Design review of an antibody Fv against a prevent-host-death protein

The starting design was an antibody Fv of 234 residues, and the modelling could not place it reliably on its target, a prevent-host-death protein from a Gemmatimonadaceae bacterium. All structures and binding effects described here were predicted by computation, not measured.

Target sequence, possibly a single domain: MKRSKVKAFTTEDYDSLETAISRGQKIALNRRGNEFVVVPSRLRVEGGREAIDSVHPTTGEKITIYVDEISGFEVLR

Starting design: VH: EVQLVESGGGLVQPGGSLRLSCAASGFTLSDYGMHWVRQAPGQGLEWVAYISTYEGITSYADSVKGRFTISADTSKNTAYLQMNSLRAEDTAVYYCARNLGDLRLGIFSFTFGYWGQGTLVTVSS VL: DIQMTQSPSSLSASVGDRVTITCRASQSIKFGRAWYQQKPGKAPKLLIYSADSLQSGVPSRFSGSRSGTDFTLTISSLQPEDFATYYCQQANFPRYTVTFGQGTKVEIK

Folding the sequences together gives this model.
Amino acid sequence: MKRSKVKAFTTEDYDSLETAISRGQKIALNRRGNEFVVVPSRLRVEGGREAIDSVHPTTGEKITIYVDEISGFEVLR
Amino acid sequence: EVQLVESGGGLVQPGGSLRLSCAASGFTLSDYGMHWVRQAPGQGLEWVAYISTYEGITSYADSVKGRFTISADTSKNTAYLQMNSLRAEDTAVYYCARNLGDLRLGIFSFTFGYWGQGTLVTVSS
Amino acid sequence: DIQMTQSPSSLSASVGDRVTITCRASQSIKFGRAWYQQKPGKAPKLLIYSADSLQSGVPSRFSGSRSGTDFTLTISSLQPEDFATYYCQQANFPRYTVTFGQGTKVEIK
């Protein structure tokens, strides 16, 4: 089974994420081969790992996604 | 084991109605998005409709909007496609399909890992 | 909504050839992309999801890639069992809709 390789976030990735957080924009992201659409609320550090606190765009249920598990993301307009 | 079984296809006259069923087993229907996809004889795939009872969302292709209604009965683990005002161009094999991703985990993967074997709808005089 | 152009519409190739099929979306969207294989009389089978992730049980000769509005399916060494029609797919997450490409029929010479 082939899975996407995890790539480190670039400066542009961090800037785009912070902008999406400040504007309440949805993002699409790939985590371990699964695609998510979430509304990110903050980027934080937990136990030496970067984590994106997010909510489900329809139900508001919380989901936390670790940056080191993301192989890509895109801000949705 | 995930299984999807379509039923309710058949021959119907133009302007008529038909209700398709998609009986799901091996998973809880409300945890996933469910889709209908059709394929006219000798033609490509055309996405038709989506339902998520978890999200309370339905959506439709422009070609069927206002004529078709997707619904679900979670107690029967079954999705439905009510097709009204049928036209000759609605003739197709109708597949039901399930999203790969569990919606409870925030996964919005509109990729179809599981398909039924299809049910034929023929709209003809 | 998103317009999809799949090319070529058909091709003939020999066993062992490298085959590439391309889809172009009208908008640059990274996610919601998949590839399906369909053989006559059968339901479609998922090959690639998330543009480049290989579904379980799919041979490693299949791969996917993305560049801008284009995404491709590559078969590195075509086998006789790869005779089929291939479809790309793009999701439109804001609208909760899906668009398929028109298909590529692959014939073995």

HC and LC denote the antibody's heavy and light chains, numbered sequentially along each chain. Each design was compared with its parent sequence, the best one up to that point.

The first design, LC G32P in CDR-L1, gave a predicted loss. Proline restricts the backbone and removes its amide hydrogen, but neither version had a dependable pose, so no contact could explain the result.

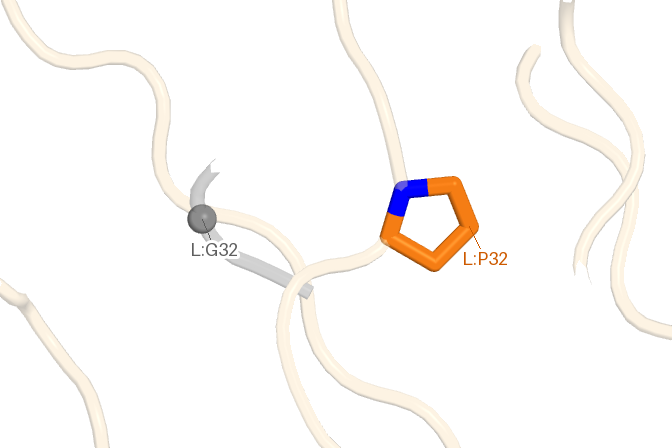
LC G32P with the old binder laid onto the new pose, old side chains being gray, new ones orange and target residues blue, though none is close enough to draw here. In every panel, a dashed line is a polar contact in that particular model; the text goes by what most predictions agree on, which may be fewer bonds.

With HC Y54H in CDR-H2 and LC D52S in CDR-L2, computed binding went down. One mutation shrank an aromatic ring and the other removed a negative charge. The placement stayed uncertain, and their effects could not be separated.

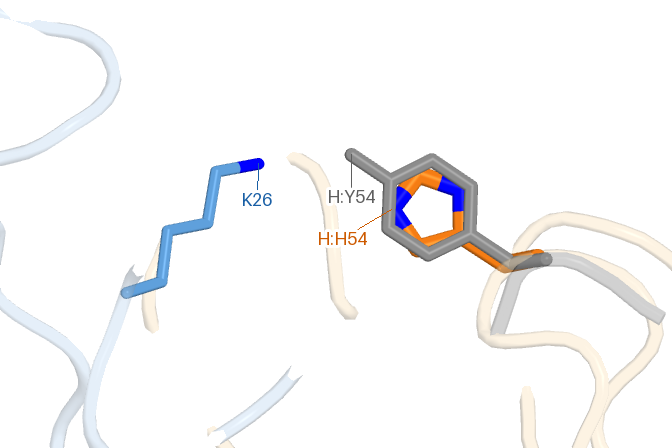
HC Y54H near target K26, with the old binder laid onto the new pose.

Pairing HC Y54H with HC I107L in CDR-H3 was computed to be unfavorable. Again there was no settled interface to interpret, and the starting sequence remained the parent.

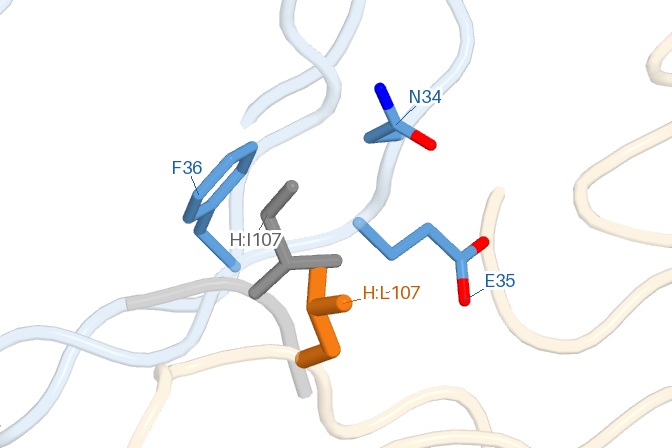
HC I107L with target N34, E35 and F36.

HC G106A in CDR-H3 produced a predicted gain. A defined pose emerged, in which the alanine formed a backbone-to-backbone hydrogen bond with target V37 and rested against target H56. Alanine is less flexible than glycine and may have steadied the loop for pairing with the target strand, while adding only a methyl group. This became the parent sequence.

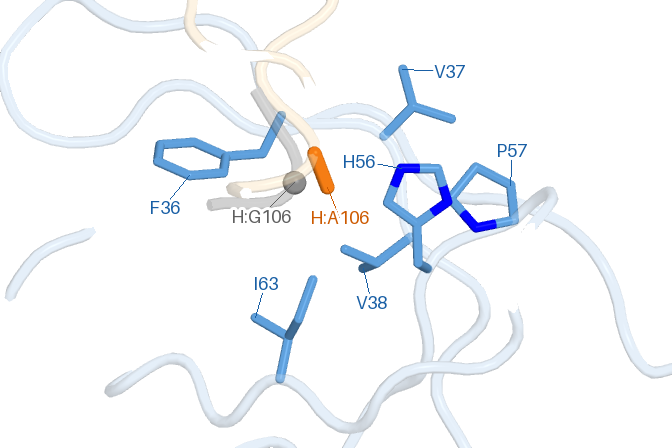
HC G106A with target F36, V37, V38, H56, P57 and I63.

Computed binding went up with HC Y54F and LC K30R together. The tyrosine had lain against target H56 and T59 and hydrogen-bonded to target E61. The phenylalanine gave up that bond but extended its contact to target T58. In CDR-L1, the lysine had simply touched target E74, whereas the arginine formed a salt bridge with it. Elsewhere, LC P94 reached target L76 and HC E55 lost its hold on target T58. Either the broader ring contact or the charge pairing could have helped, and both mutations were carried forward.

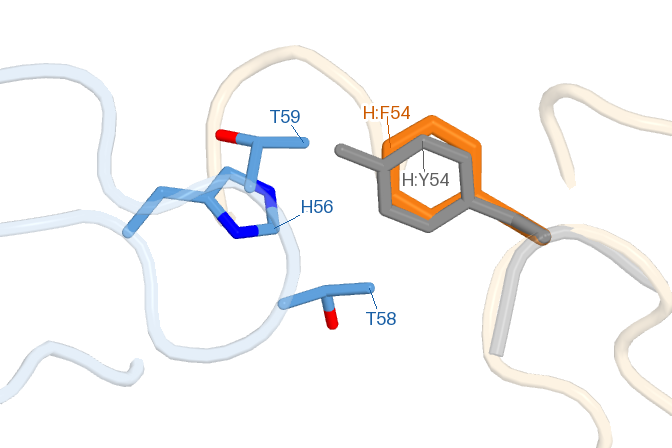
HC Y54F with target H56, T58 and T59, the old binder laid onto the new pose.

HC I107L, this time alone, brought a predicted loss. Both residues sat against target N34 and F36, so the contacts did not account for it. Isoleucine's branching near the backbone favors an extended strand, which may have suited this stretch of CDR-H3.

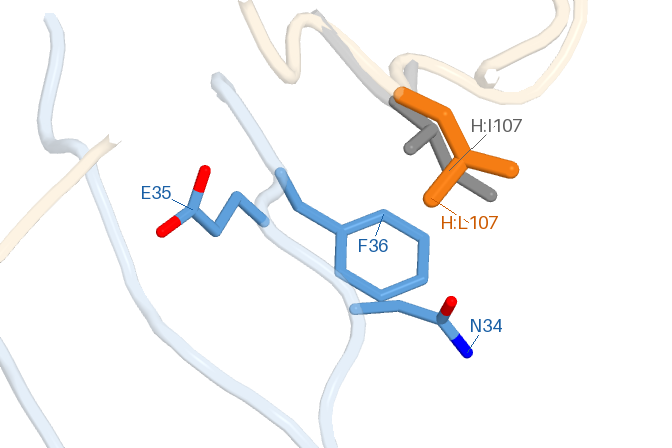
HC I107L beside target N34, E35 and F36.

HC F108Y left computed binding about level. The tyrosine kept the backbone pairing with target E35 and the contacts with target V37 and P57, though not the one with target H56. Its hydroxyl found no hydrogen-bond partner on the target, and the parent sequence kept phenylalanine.

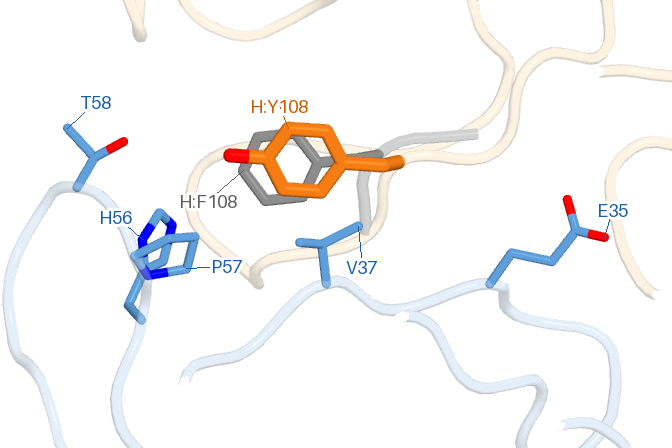
HC F108Y with target E35, V37, H56, P57 and T58.

HC G113A, further along CDR-H3, was computed to be neutral. Neither residue made lasting contact with the target, and the mutation was not kept.

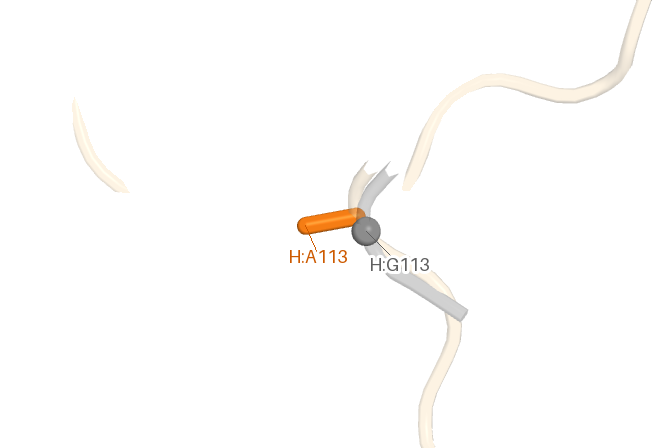
HC G113A, with no target residue near enough to draw.

For HC S109D, the prediction was essentially unchanged. Serine and aspartate both only grazed target E35. Around them, LC R30 gained a salt bridge to target E35, while LC G32 and LC S50 lost their contacts with it, and LC F31 replaced LC P94 against target L76. These exchanges may have cancelled out, and serine stayed.

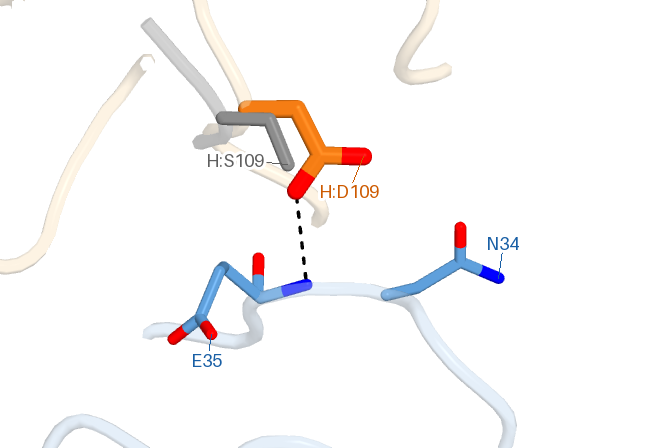
HC S109D with target N34 and E35.

HC F54I caused a large predicted loss. Phenylalanine had spanned target H56, T58 and T59, but isoleucine touched only T58, and a new backbone hydrogen bond to that residue did not compensate. A broad, flat ring apparently covered this patch better than a branched aliphatic side chain.

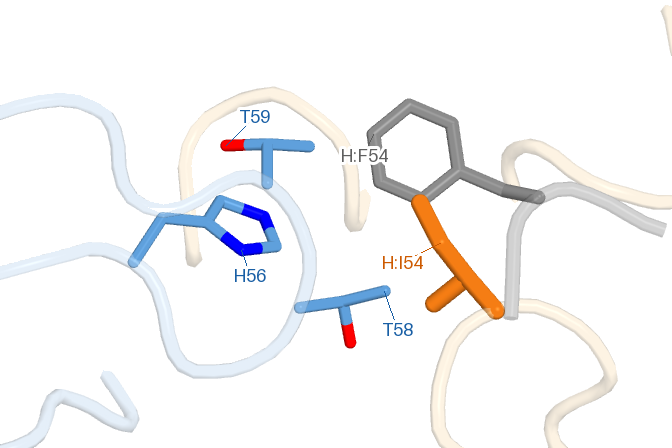
HC F54I with target H56, T58 and T59.

Computed binding fell with LC F31T. The phenylalanine had pressed against target A28 and E35, which the smaller, polar threonine scarcely reached. LC R30 gained contact with target E74, but LC D52 lost a hydrogen bond to target S4. The loss probably reflected less nonpolar cover over the target's strands.

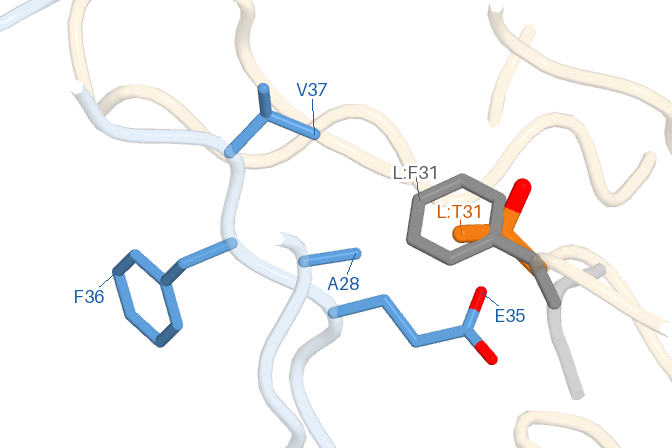
LC F31T with target A28, E35, F36 and V37.

LC S53T in CDR-L2 made no appreciable difference to predicted binding. Serine had skimmed target G33, and threonine also brushed target K2, R3 and S4. These contacts were all marginal, and the parent sequence stood.

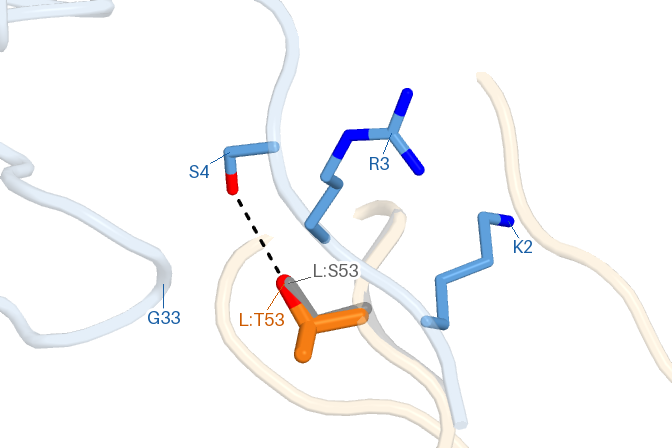
LC S53T with target K2, R3, S4 and G33.

The combination of HC L105F and LC R33H was computed to be unfavorable. The leucine had lightly touched target F36, H56 and I63, and the larger ring merely grazed the first two. The histidine lost the arginine's faint contact with target E35. LC S50 gained a hydrogen bond to target E35, but LC F93 and LC P94 both left target L76. That lost hydrophobic contact may have mattered, though neither mutation could be singled out.

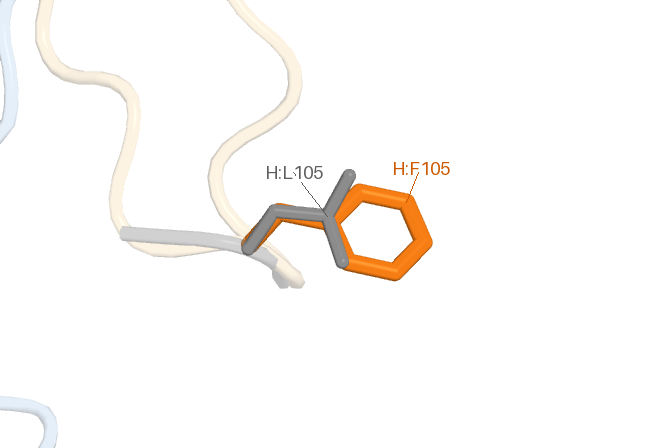
HC L105F, with no target residue within drawing range.

HC A106H with LC P94L in CDR-L3 sent computed binding sharply down. The histidine reached target F36, E61 and I63 as well as H56, but the backbone pairing with target V37 disappeared. The leucine kept proline's contact with target L76 and added target R77. HC F54 came away from target H56 and T58, and HC L103 lost its backbone hydrogen bond to target H56, while HC E55 and HC I57 moved onto this patch. Bulk at HC 106 may have displaced the loops, although the LC mutation could have contributed.

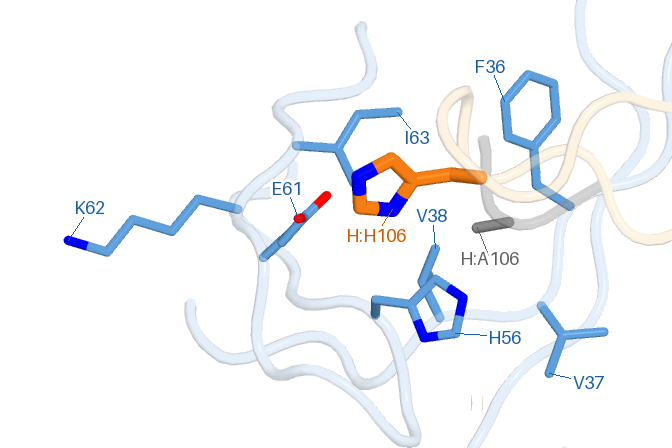
HC A106H with target F36, V37, V38, H56, E61, K62 and I63.

HC A106F on its own gave a predicted loss. It retained the backbone bond to target V37 and the contact with target H56, and added target F36, E61 and I63. Touching more of the target was thus no advantage, perhaps because the ring fitted awkwardly where a methyl group had sufficed.

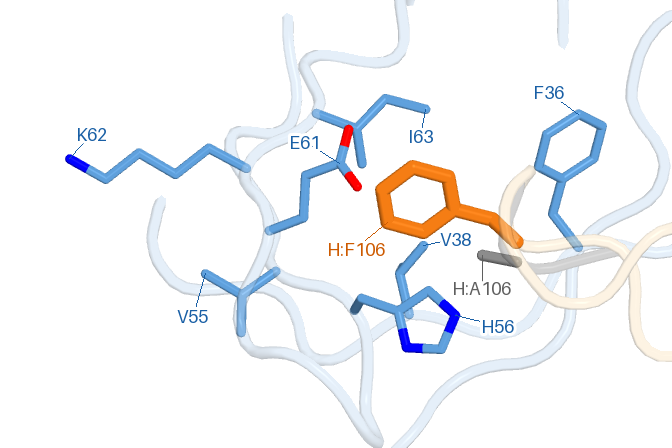
HC A106F with target F36, V38, V55, H56, E61, K62 and I63.

HC A106S with HC S109N was computed to be strongly unfavorable. The pose became uncertain, leaving no assurance of the parent's contacts at target V37, H56 or E35. Serine is close to alanine in size, so a poorly accommodated hydroxyl was one possible cause, but the asparagine could equally have been responsible.

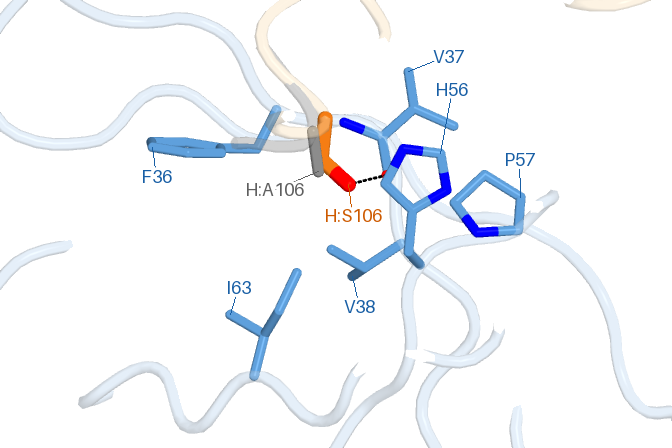
HC A106S with target F36, V37, V38, H56, P57 and I63.

With HC T111G in CDR-H3, computed binding went up. Neither residue held a contact with the target, but nearby HC S109 gained a hydrogen bond to the backbone of target E35, while LC D52 lost its bond to target S4. Glycine may have acted indirectly, by letting the loop settle against the strand. The mutation was kept.

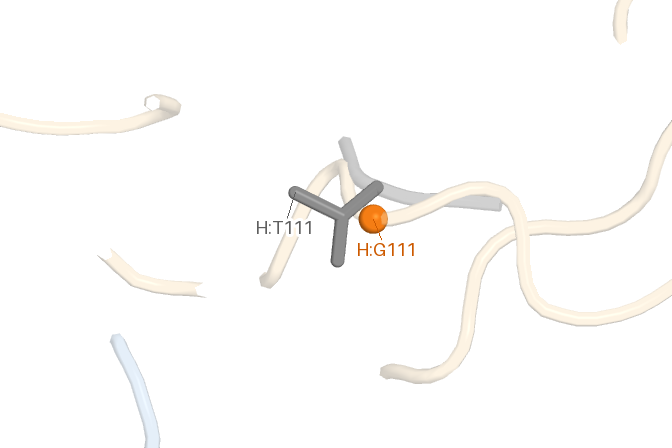
HC T111G, with no target residue close enough to show.

That design was the best overall, carrying HC Y54F, G106A and T111G and LC K30R. It showed a large predicted gain over the start, although its interface was modelled with only moderate confidence.

Final design: VH: EVQLVESGGGLVQPGGSLRLSCAASGFTLSDYGMHWVRQAPGQGLEWVAYISTFEGITSYADSVKGRFTISADTSKNTAYLQMNSLRAEDTAVYYCARNLGDLRLAIFSFGFGYWGQGTLVTVSS VL: DIQMTQSPSSLSASVGDRVTITCRASQSIRFGRAWYQQKPGKAPKLLIYSADSLQSGVPSRFSGSRSGTDFTLTISSLQPEDFATYYCQQANFPRYTVTFGQGTKVEIK

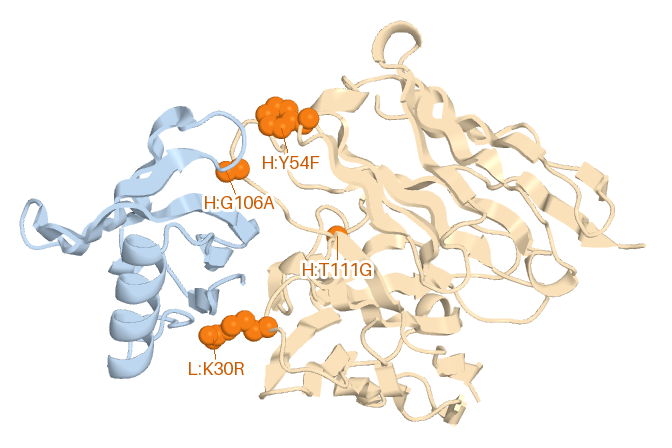
The whole final complex, with the target pale blue, the binder pale orange and side chains that differ from the start as orange spheres.

The predictions favored a CDR-H3 that paired with the target's strand, through backbone bonds from HC A106 to target V37 and from HC F108 to target E35, supported by HC S109 at the E35 backbone and HC L103 at target H56. They preferred small, nonpolar alanine at HC 106, isoleucine at HC 107 against target N34 and F36, and glycine at HC 111. Either phenylalanine or tyrosine served at HC 108, over target V37 and P57.

Aromatic rings were favored on either side, with HC F54 across target H56, T58 and T59, and LC F31 over target A28 to N30, E35 and G72 to E74. LC F93 and P94 covered target L76, while LC G32 and S50 hydrogen-bonded to target E35 and G33 respectively. Arginine at LC 30 was never tested alone, and in the final model it hydrogen-bonded to target F73 and E74 without the earlier salt bridge. The predictions argued against bulk or a return to glycine at HC 106, leucine at HC 107, and trading the rings at HC 54 or LC 31 for smaller branched side chains.